# Designing a minibinder for a Sphingobium DUF1330 protein

The target, a DUF1330 domain-containing protein from Sphingobium: MNGYLLFIFHEILDRDALVQYWLGLDAAIEGHAEEVISYGAIDRLEGTGDVEAVHLLRFPSFDAAKAWYQSDAYQALRPLVQKGARYFSAVLDGGRWTDAKDRMPHTIGRTRKAA

The starting minibinder, 94 residues long: SAAVASLVRRIEAFAQIGNLFLDVYRHWLRQLARAGDDDGERARLRRKAERARLIAEDNLDAAEGLLQELKDMGEAGSEDARRIERRLREVRSR

Computed backbone of the complex, before any changes:
């Protein structure tokens, strides 16, 4: 089952720190994760709280996502994002649905790893 | 009104994210300018720059679209619309 790491950015606090975070993050995710959502447009429908940006990373498993978060590479970047933004992050279990989709090649146009 | 205020915040969020990714883009362009003759490294840096540019453009285009919605709500001459227009021009001129 795929695992995911979700970041929801509520407020930007320090522009330089956040830029430094993103510069380092690019290298840290290369070869480990696929970017599913990279700060695209958000049309807020309802609920409280501001959301300025969303970053969603896909990993081979829930455990792989947790291990990556805990890695020295990512942990070295954590101080930058903590200084740079008010945010929420979580590791998510993808469930059977994402595994079935990855095994069904009729979605060739989505450029999955096997395609 | 609450609708206007919400729209203004959404526009400003897109503009801010777009502007930050222009900073990321310019960082990768500077690294590319300093790269030696390693074709592999230059290609990698170009991809990083292109990714950042696309993210920036998507966010700035979204901000422009919402600005048009704000104007269509009767706010074309408002202080908010003028401020947003100035910010988007400044961001894109960087």
């Amino acid at each position: 089952m795929n695992g995911y790491l979700l970041f929801i950015f509520h407020e930007i606090l320090d522009r330089d720190a956040l830029v430094q975070y993103w510069l380092g993050l690019d290298a840290a995710i290369e070869g480990h994760a696929e970017e599913v959502i990279s700060y695209g447009a958000i049309d807020r429908l309802e609920g409280t709280g501001d959301v300025e940006a969303v970053h969603l990373l896909r990993f081979p498993s829930f455990d792989a996502a947790k291990a990556w978060y805990q890695s020295d590479a990512y942990q070295a970047l954590r101080p930058l994002v903590q200084k740079g933004a008010r945010y929420f992050s979580a590791v998510l279990d993808g469930g059977r649905w994402t595994d079935a989709k990855d095994r069904m090649p009729h979605t060739i146009g989505r450029t999955r790893k096997a395609a | 009104s609450a609708a206007v205020a919400s729209l203004v915040r959404r526009i400003e969020a897109f503009a801010q994210i777009g502007n930050l990714f222009l900073d990321v883009y310019r960082h990768w362009l500077r690294q590319l300018a300093r790269a030696g003759d390693d074709d592999g490294e230059r290609a990698r840096l170009r991809r990083k720059a292109e990714r950042a540019r696309l993210i920036a453009e998507d966010n700035l285009d979204a901000a422009e679209g919402l600005l048009q919605e704000l104007k269509d709500m009767g706010e074309a001459g408002s202080e908010d619309a003028r401020r947003i227009e100035r910010r988007l021009r400044e961001v894109r001129s960087r």

The site combines a helical surface of the target, carrying R15, V19, W22, L23 and D26, with strand residues I12, E35, S38, E52 and A53, loop residue E30 and a loop stretch from Y39 to R44. The binder meets it with two helices. Helix 1 covers hydrophobic residues such as target W22 and L23, while helix 2 faces the acidic target residues D26, E30 and E35 and reaches the backbone of Y39.

Every structure and outcome here is a computational prediction, and none comes from an experiment. Each mutant carries replacements in the binder and is compared with the parent, the best design up to that point.

## 1. S6G

Q: What does S6G, near the start of helix 1, do?

A: It is predicted to be neutral. Neither serine nor glycine keeps a lasting contact with the target, so removing the side chain probably takes nothing from the interface. The starting design remains the parent.

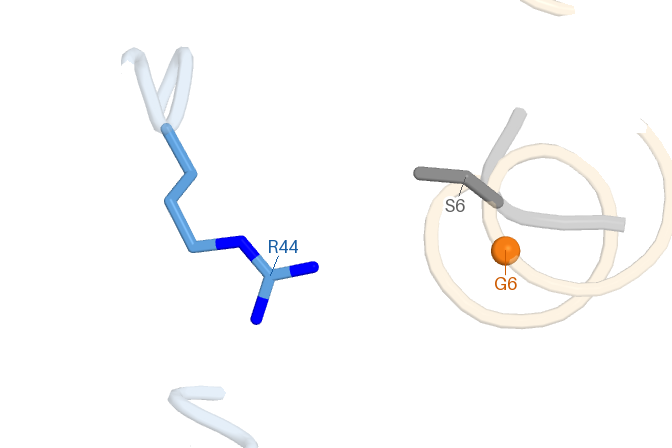
S6G near target R44, with the old side chain in gray, the new one in orange and target residues in blue. In every panel, a dashed line is a polar contact in that particular model; some don't hold up in repeat predictions, and the text doesn't count them.

## 2. V24F, K48P and A62R

Q: What happens when V24F in helix 1 joins K48P and A62R in helix 2?

A: Predicted binding is far weaker, and the parent stays. In the parent, V24 rests against target W22 and L23, K48 forms salt bridges with target D26 and E30, and A62 grazes target A41. The mutant cannot be placed reliably on the target. The larger side chains may crowd the interface and proline may distort helix 2, but these effects cannot be separated.

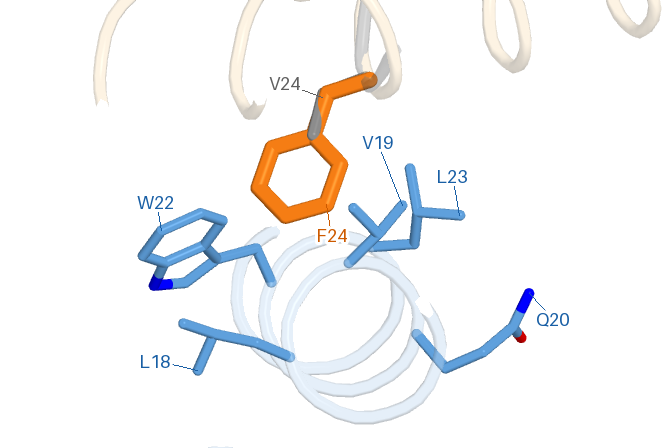
V24F, with the mutant laid onto the parent's pose, near target V19, W22 and L23.

## 3. R9Y, A13I and I17G

Q: How does the binder fare with R9Y, A13I and I17G, all in helix 1?

A: The set is predicted to destabilize the complex greatly and is dropped. The parent's R9 has no stable partner, but A13 lies against target E52 and I17 against target A53. No dependable arrangement emerges for the mutant. Glycine removes a packing side chain and favors helices poorly, making it a plausible cause, although the other replacements may contribute.

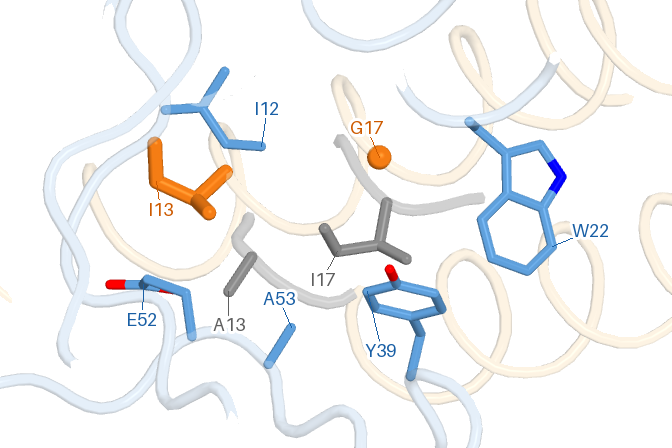
I17G and A13I with target I12, W22, Y39, E52 and A53.

## 4. A62L

Q: What comes of enlarging a helix 2 side chain with A62L?

A: The modelled interaction gets weaker. Alanine only brushes target A41, whereas leucine packs against it. That added contact does not explain the decline, though there may be little room beside this loop. A62 stays.

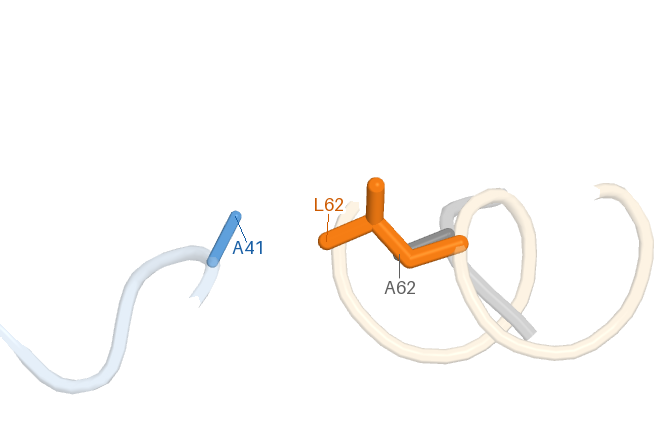
A62L beside target A41.

## 5. R51Q

Q: What is the effect of R51Q, which removes a positive charge from helix 2?

A: It is predicted to be deleterious. The salt bridge from arginine to target E35 becomes a hydrogen bond from glutamine. Binder K48 gains packing against target D26, but binder Q16 loses its hydrogen bond to target E52 and binder L20 leaves target I12. A neutral amide probably suits this acidic patch less well than a cation does. The parent is unchanged.

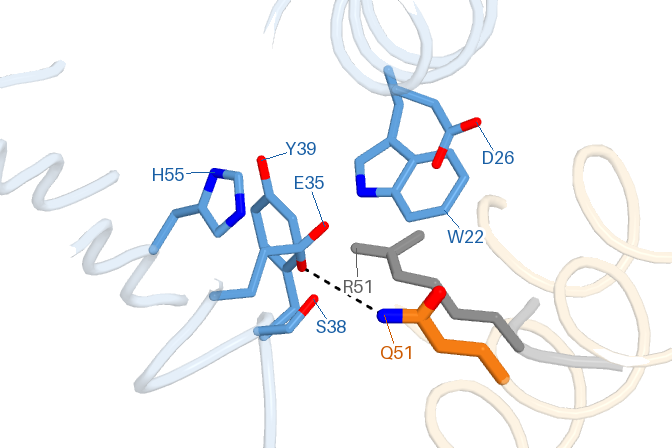
R51Q with target residues including D26, E35 and S38.

## 6. I17L

Q: Does moving a side-chain branch matter, as I17L does in helix 1?

A: Yes, predicted binding is stronger. Isoleucine contacts target A53, while leucine lies against the large aromatic side chain of target W22. Binder N59 also gains packing against target A41, although the salt bridge from R10 to target D43 and the hydrogen bond from Q16 to target E52 disappear. A better hydrophobic fit seems to outweigh those polar losses. This mutant becomes the parent.

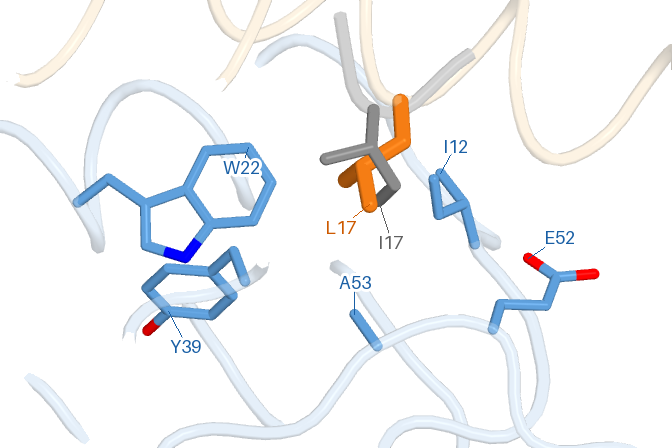
I17L among target I12, W22, Y39, E52 and A53.

## 7. W28R

Q: What follows when W28R puts a charge in place of an aromatic ring in helix 1?

A: The modelled interaction gets much weaker. Tryptophan packs against target L23 and D26. Arginine forms a salt bridge with D26 but gives up that packing, and binder N59 loses its packing against target A41. In this parent, the new charge pair apparently fails to repay the lost surface contact, so the replacement is not kept.

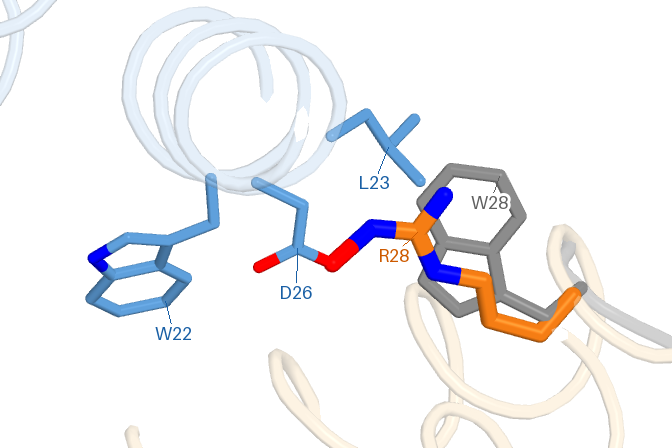
W28R beside target W22, L23 and D26.

## 8. F21M

Q: How does F21M, in the middle of helix 1, affect the complex?

A: It is predicted to destabilize it. Both side chains touch target W22 and Y39, so the contacts alone do not account for the difference. A flat, rigid ring may fit these aromatic partners better than a flexible chain. F21 is retained.

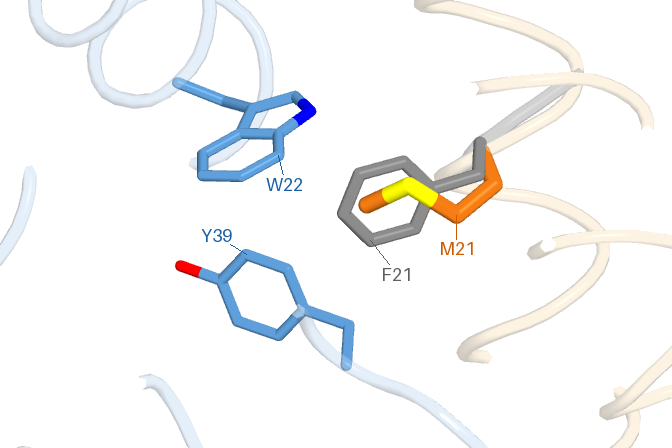
F21M with target W22 and Y39.

## 9. Q16N

Q: What if Q16N shortens an amide side chain in helix 1 by one carbon?

A: The replacement is predicted to be strongly deleterious. Glutamine packs against target I12, but asparagine finds no steady partner, and binder N59 no longer packs against target A41. With these neighbors, the shorter side chain seems unable to reach the target. The parent stays as it is.

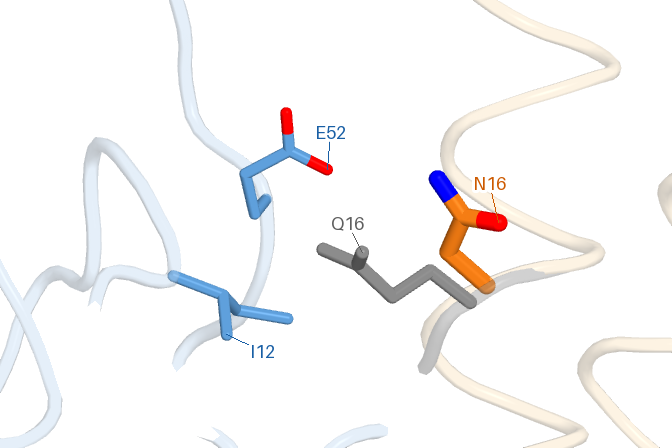
Q16N near target I12 and E52.

## 10. R51K

Q: What does exchanging one cation for another, R51K in helix 2, do?

A: It is predicted to stabilize the complex. In this parent, arginine forms salt bridges with target D26 and E35 and a hydrogen bond with target S38. Lysine keeps both bridges and loses the hydrogen bond, so the contacts offer no clear reason for the gain. Taken with R51Q, the result suggests that charge matters here and that the slimmer cation fits more easily. R51K is carried forward.

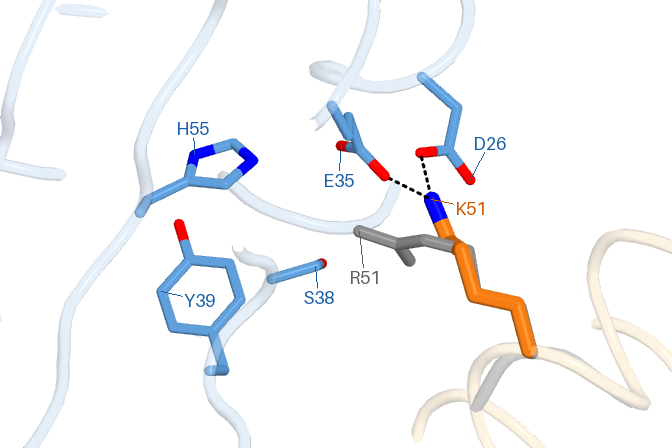
R51K with target residues including D26, E35 and S38.

## 11. Q16N, L20D and K48L

Q: What results from combining Q16N and L20D in helix 1 with K48L in helix 2?

A: The combination is predicted to be beneficial, and all three replacements enter the parent. Binder L20 packs against target I12, R15, V19 and W22, whereas D20 keeps the W22 contact and forms a salt bridge with R15. Position 16 trades packing against target I12 for a light touch on R15. L48 rests against target D26, which K48 only skims in the outgoing parent, and binder A13 loses contact with target E52.

The new charge pair is an attractive explanation, but no mutant isolates it. Q16N, strongly deleterious in the earlier prediction, may be either tolerated or outweighed in this company.

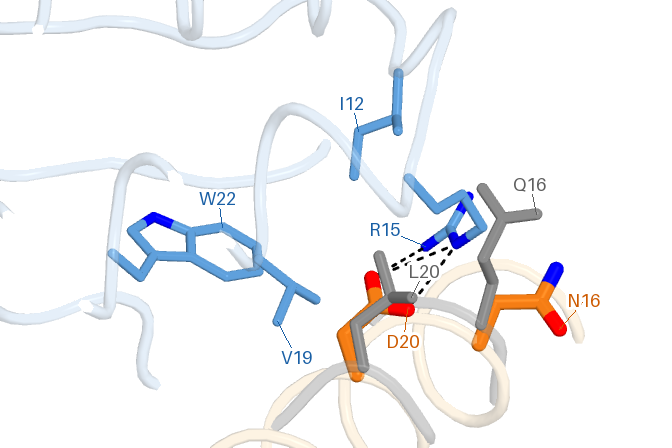
L20D and Q16N with target I12, R15, V19 and W22.

## 12. F14Y

Q: What happens when F14Y adds a hydroxyl group to a ring in helix 1?

A: Predicted binding is weaker. Tyrosine preserves the packing against target A41 and adds a hydrogen bond to the backbone of target I42. However, binder D58 loses its hydrogen bond to the backbone of target A41. The exchange may be a poor one, since a hydroxyl must also shed water to enter an interface. F14 stays.

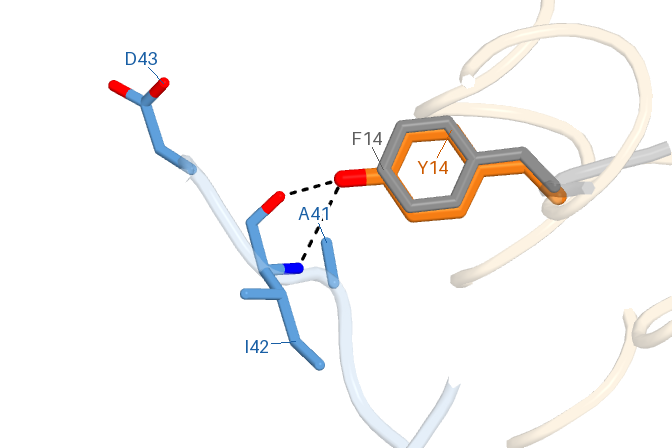
F14Y beside target A41, I42 and D43.

## 13. D20P

Q: How does the complex respond to D20P, within helix 1?

A: The modelled interaction becomes far weaker, and D20 is kept. Proline still touches target W22 but cannot form the salt bridge with target R15. Other contacts shift: binder D23 pairs with R15, L17 meets target A53 and V24 meets target V19, while D58 loses its bond to the target A41 backbone. Proline lacks the backbone NH that a helix needs, so distortion may compound the loss of charge.

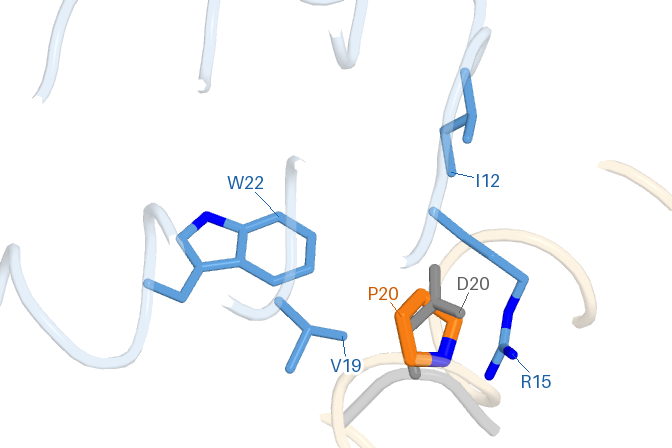
D20P with target I12, R15, V19 and W22.

## 14. R10N, N16S and F21M

Q: What do R10N, N16S and F21M do together in helix 1?

A: They are predicted to be highly deleterious and are discarded. Binder R10 grazes target D43 and R44, and N10 grazes only the latter. Position 16 stays in faint contact with target R15, position 21 still packs against target W22 and Y39, and binder W28 gains packing against target D26. These small shifts do not explain so large a loss. F21M probably contributes, given its earlier result alone.

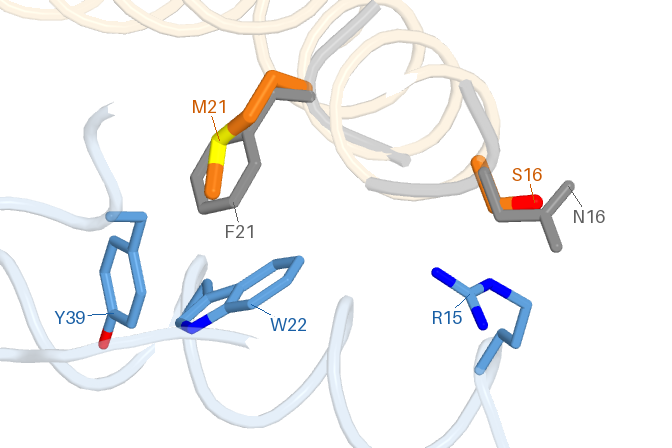
F21M and N16S with target R15, W22 and Y39.

## 15. D58W

Q: What is the result of placing a large aromatic residue in helix 2 with D58W?

A: Predicted binding is much weaker. Aspartate forms a hydrogen bond with the backbone of target A41, while tryptophan lies against target G40 instead. This stretch of backbone seems better served by a small hydrogen-bond acceptor than by a bulky ring. The parent keeps D58.

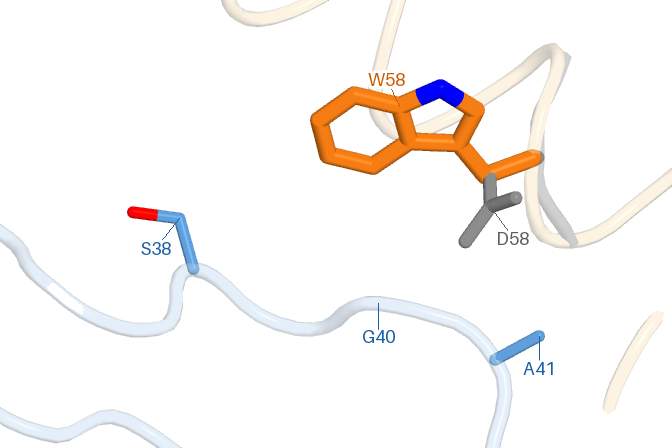
D58W near target S38, G40 and A41.

## 16. N59M

Q: And what about N59M, at the next position of helix 2?

A: It is predicted to destabilize the complex severely. Asparagine bonds to the backbone of target Y39 and packs against target A41, whereas methionine only packs against Y39. Binder F14, L17 and I55 lose their contacts with target A41, W22 and S38, respectively. L17 turns to target I12 and E52, and D20 gains target V19. So wide a rearrangement suggests that the backbone hydrogen bond helps position both helices. N59 stays.

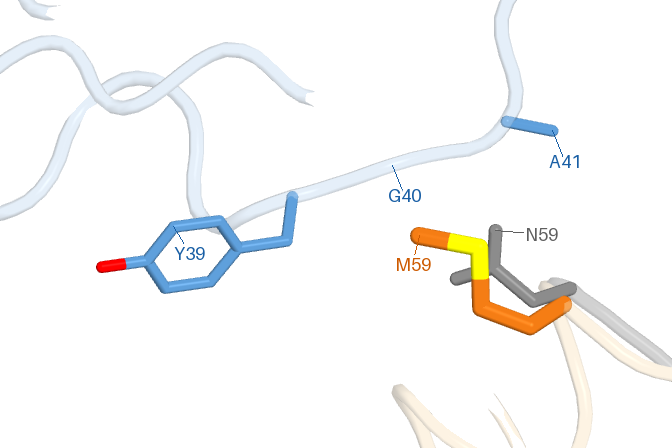
N59M beside target Y39, G40 and A41.

## 17. V24E

Q: What does V24E, which adds an acid to helix 1, do?

A: The modelled interaction weakens sharply. Valine sits against target W22 and L23, while the mutant has no trustworthy placement from which to read contacts. Burying a carboxylate on this hydrophobic surface is likely costly, and target D26 may repel it. V24 is retained.

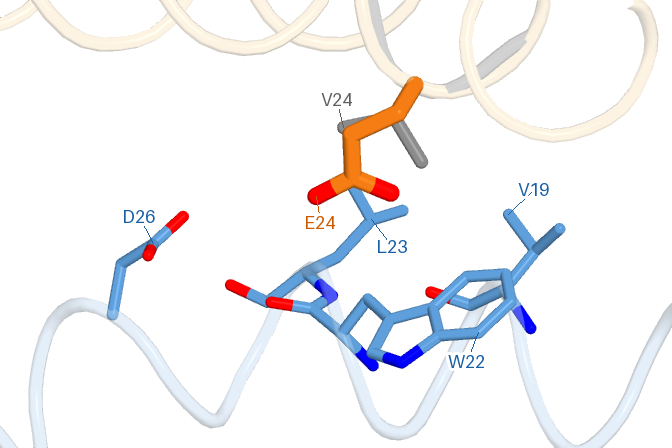
V24E, with the mutant laid onto the parent's pose, near target V19, W22, L23 and D26.

## 18. W28R

Q: How does W28R in helix 1 fare in the present parent?

A: Here it is predicted to be beneficial, and the mutant becomes the parent. Tryptophan now packs only against target L23. Arginine keeps that packing and adds both a hydrogen bond to the L23 backbone and a salt bridge with target D26. Binder A13 regains target E52, while V24 loses target L23.

In mutant 7, arginine makes only the salt bridge. The two parents differ by R51K, Q16N, L20D and K48L. Removing the charge of binder K48 near target D26 may make arginine more welcome, though this is not tested separately.

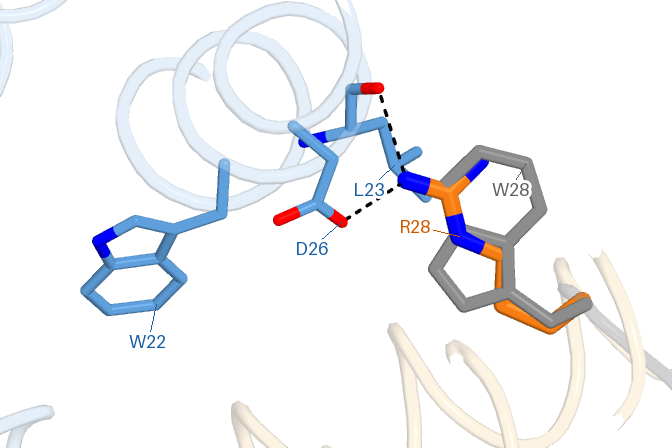
W28R with target W22, L23 and D26.

## 19. R28M

Q: What if R28M puts a long, uncharged side chain at that same position?

A: Predicted binding is weaker, so R28 stays. Methionine keeps the packing against target L23 but makes neither the backbone hydrogen bond nor the salt bridge with target D26. Binder R47 pairs with D26 instead, L17 moves from target W22 to I12, and V24 gains target V19. Binder N16 and D20 lose their packing against target R15 and W22, respectively. In this setting, arginine's polar tip appears to add something that packing alone does not.

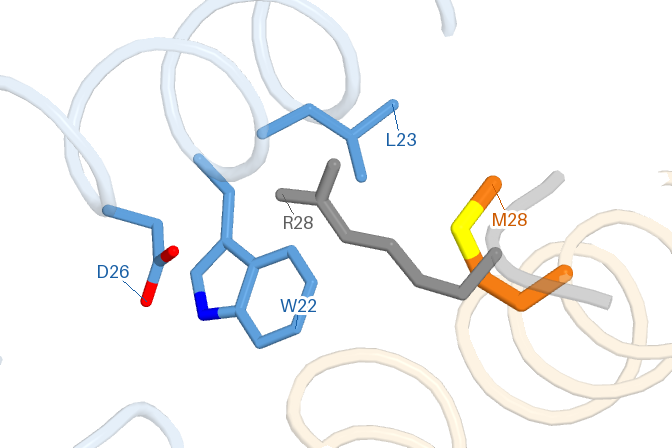
R28M with target W22, L23 and D26.

## What the target wants from a binder

The best design is mutant 18, whose predicted binding is far stronger than that of the starting design and whose modelled interface is confident. It carries Q16N, I17L, L20D, W28R, K48L and R51K.

Its sequence: SAAVASLVRRIEAFANLGNDFLDVYRHRLRQLARAGDDDGERARLRRLAEKARLIAEDNLDAAEGLLQELKDMGEAGSEDARRIERRLREVRSR

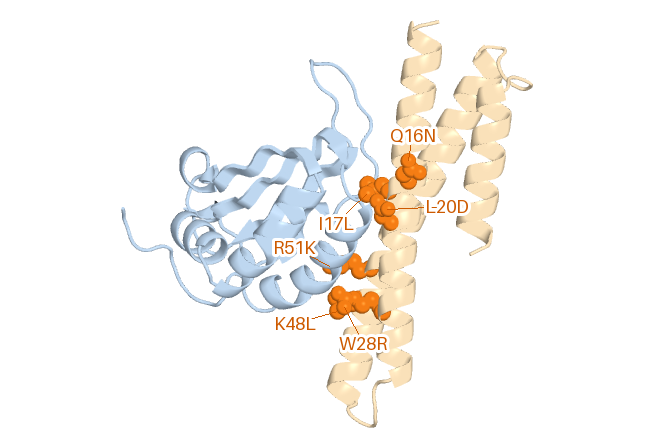
The whole final complex, with the target in pale blue, the binder in pale orange and side chains that differ from the start as orange spheres.

The predictions favor a closely fitted hydrophobic center around target W22, with leucine at binder position 17, an aromatic ring at 21 and a small nonpolar residue at 24. Binder F14 extends the packing to target A41, H27 to target L23, and I55 to target S38 and Y39.

Around that center, they favor complementary charges. Binder D20 faces target R15, although its contribution is seen only alongside N16 and L48. On the acidic side, binder K51 pairs with target D26 and E35, and binder R44 with target E30. Binder R28 is favored in the setting where it engages both target L23 and D26. Along the target loop, the short polar side chains of binder D58 and N59 are preferred, bonding to the backbone of target A41 and Y39.

The predictions disfavor large hydrophobic replacements at binder positions 58, 59 and 62, an added hydroxyl at 14, methionine at 21, an acid at 24 and loss of charge at 51. Mutants with proline or glycine at helical contact positions also fare poorly. An added contact does not ensure stronger predicted binding, and each replacement is best judged together with the neighbors it will have.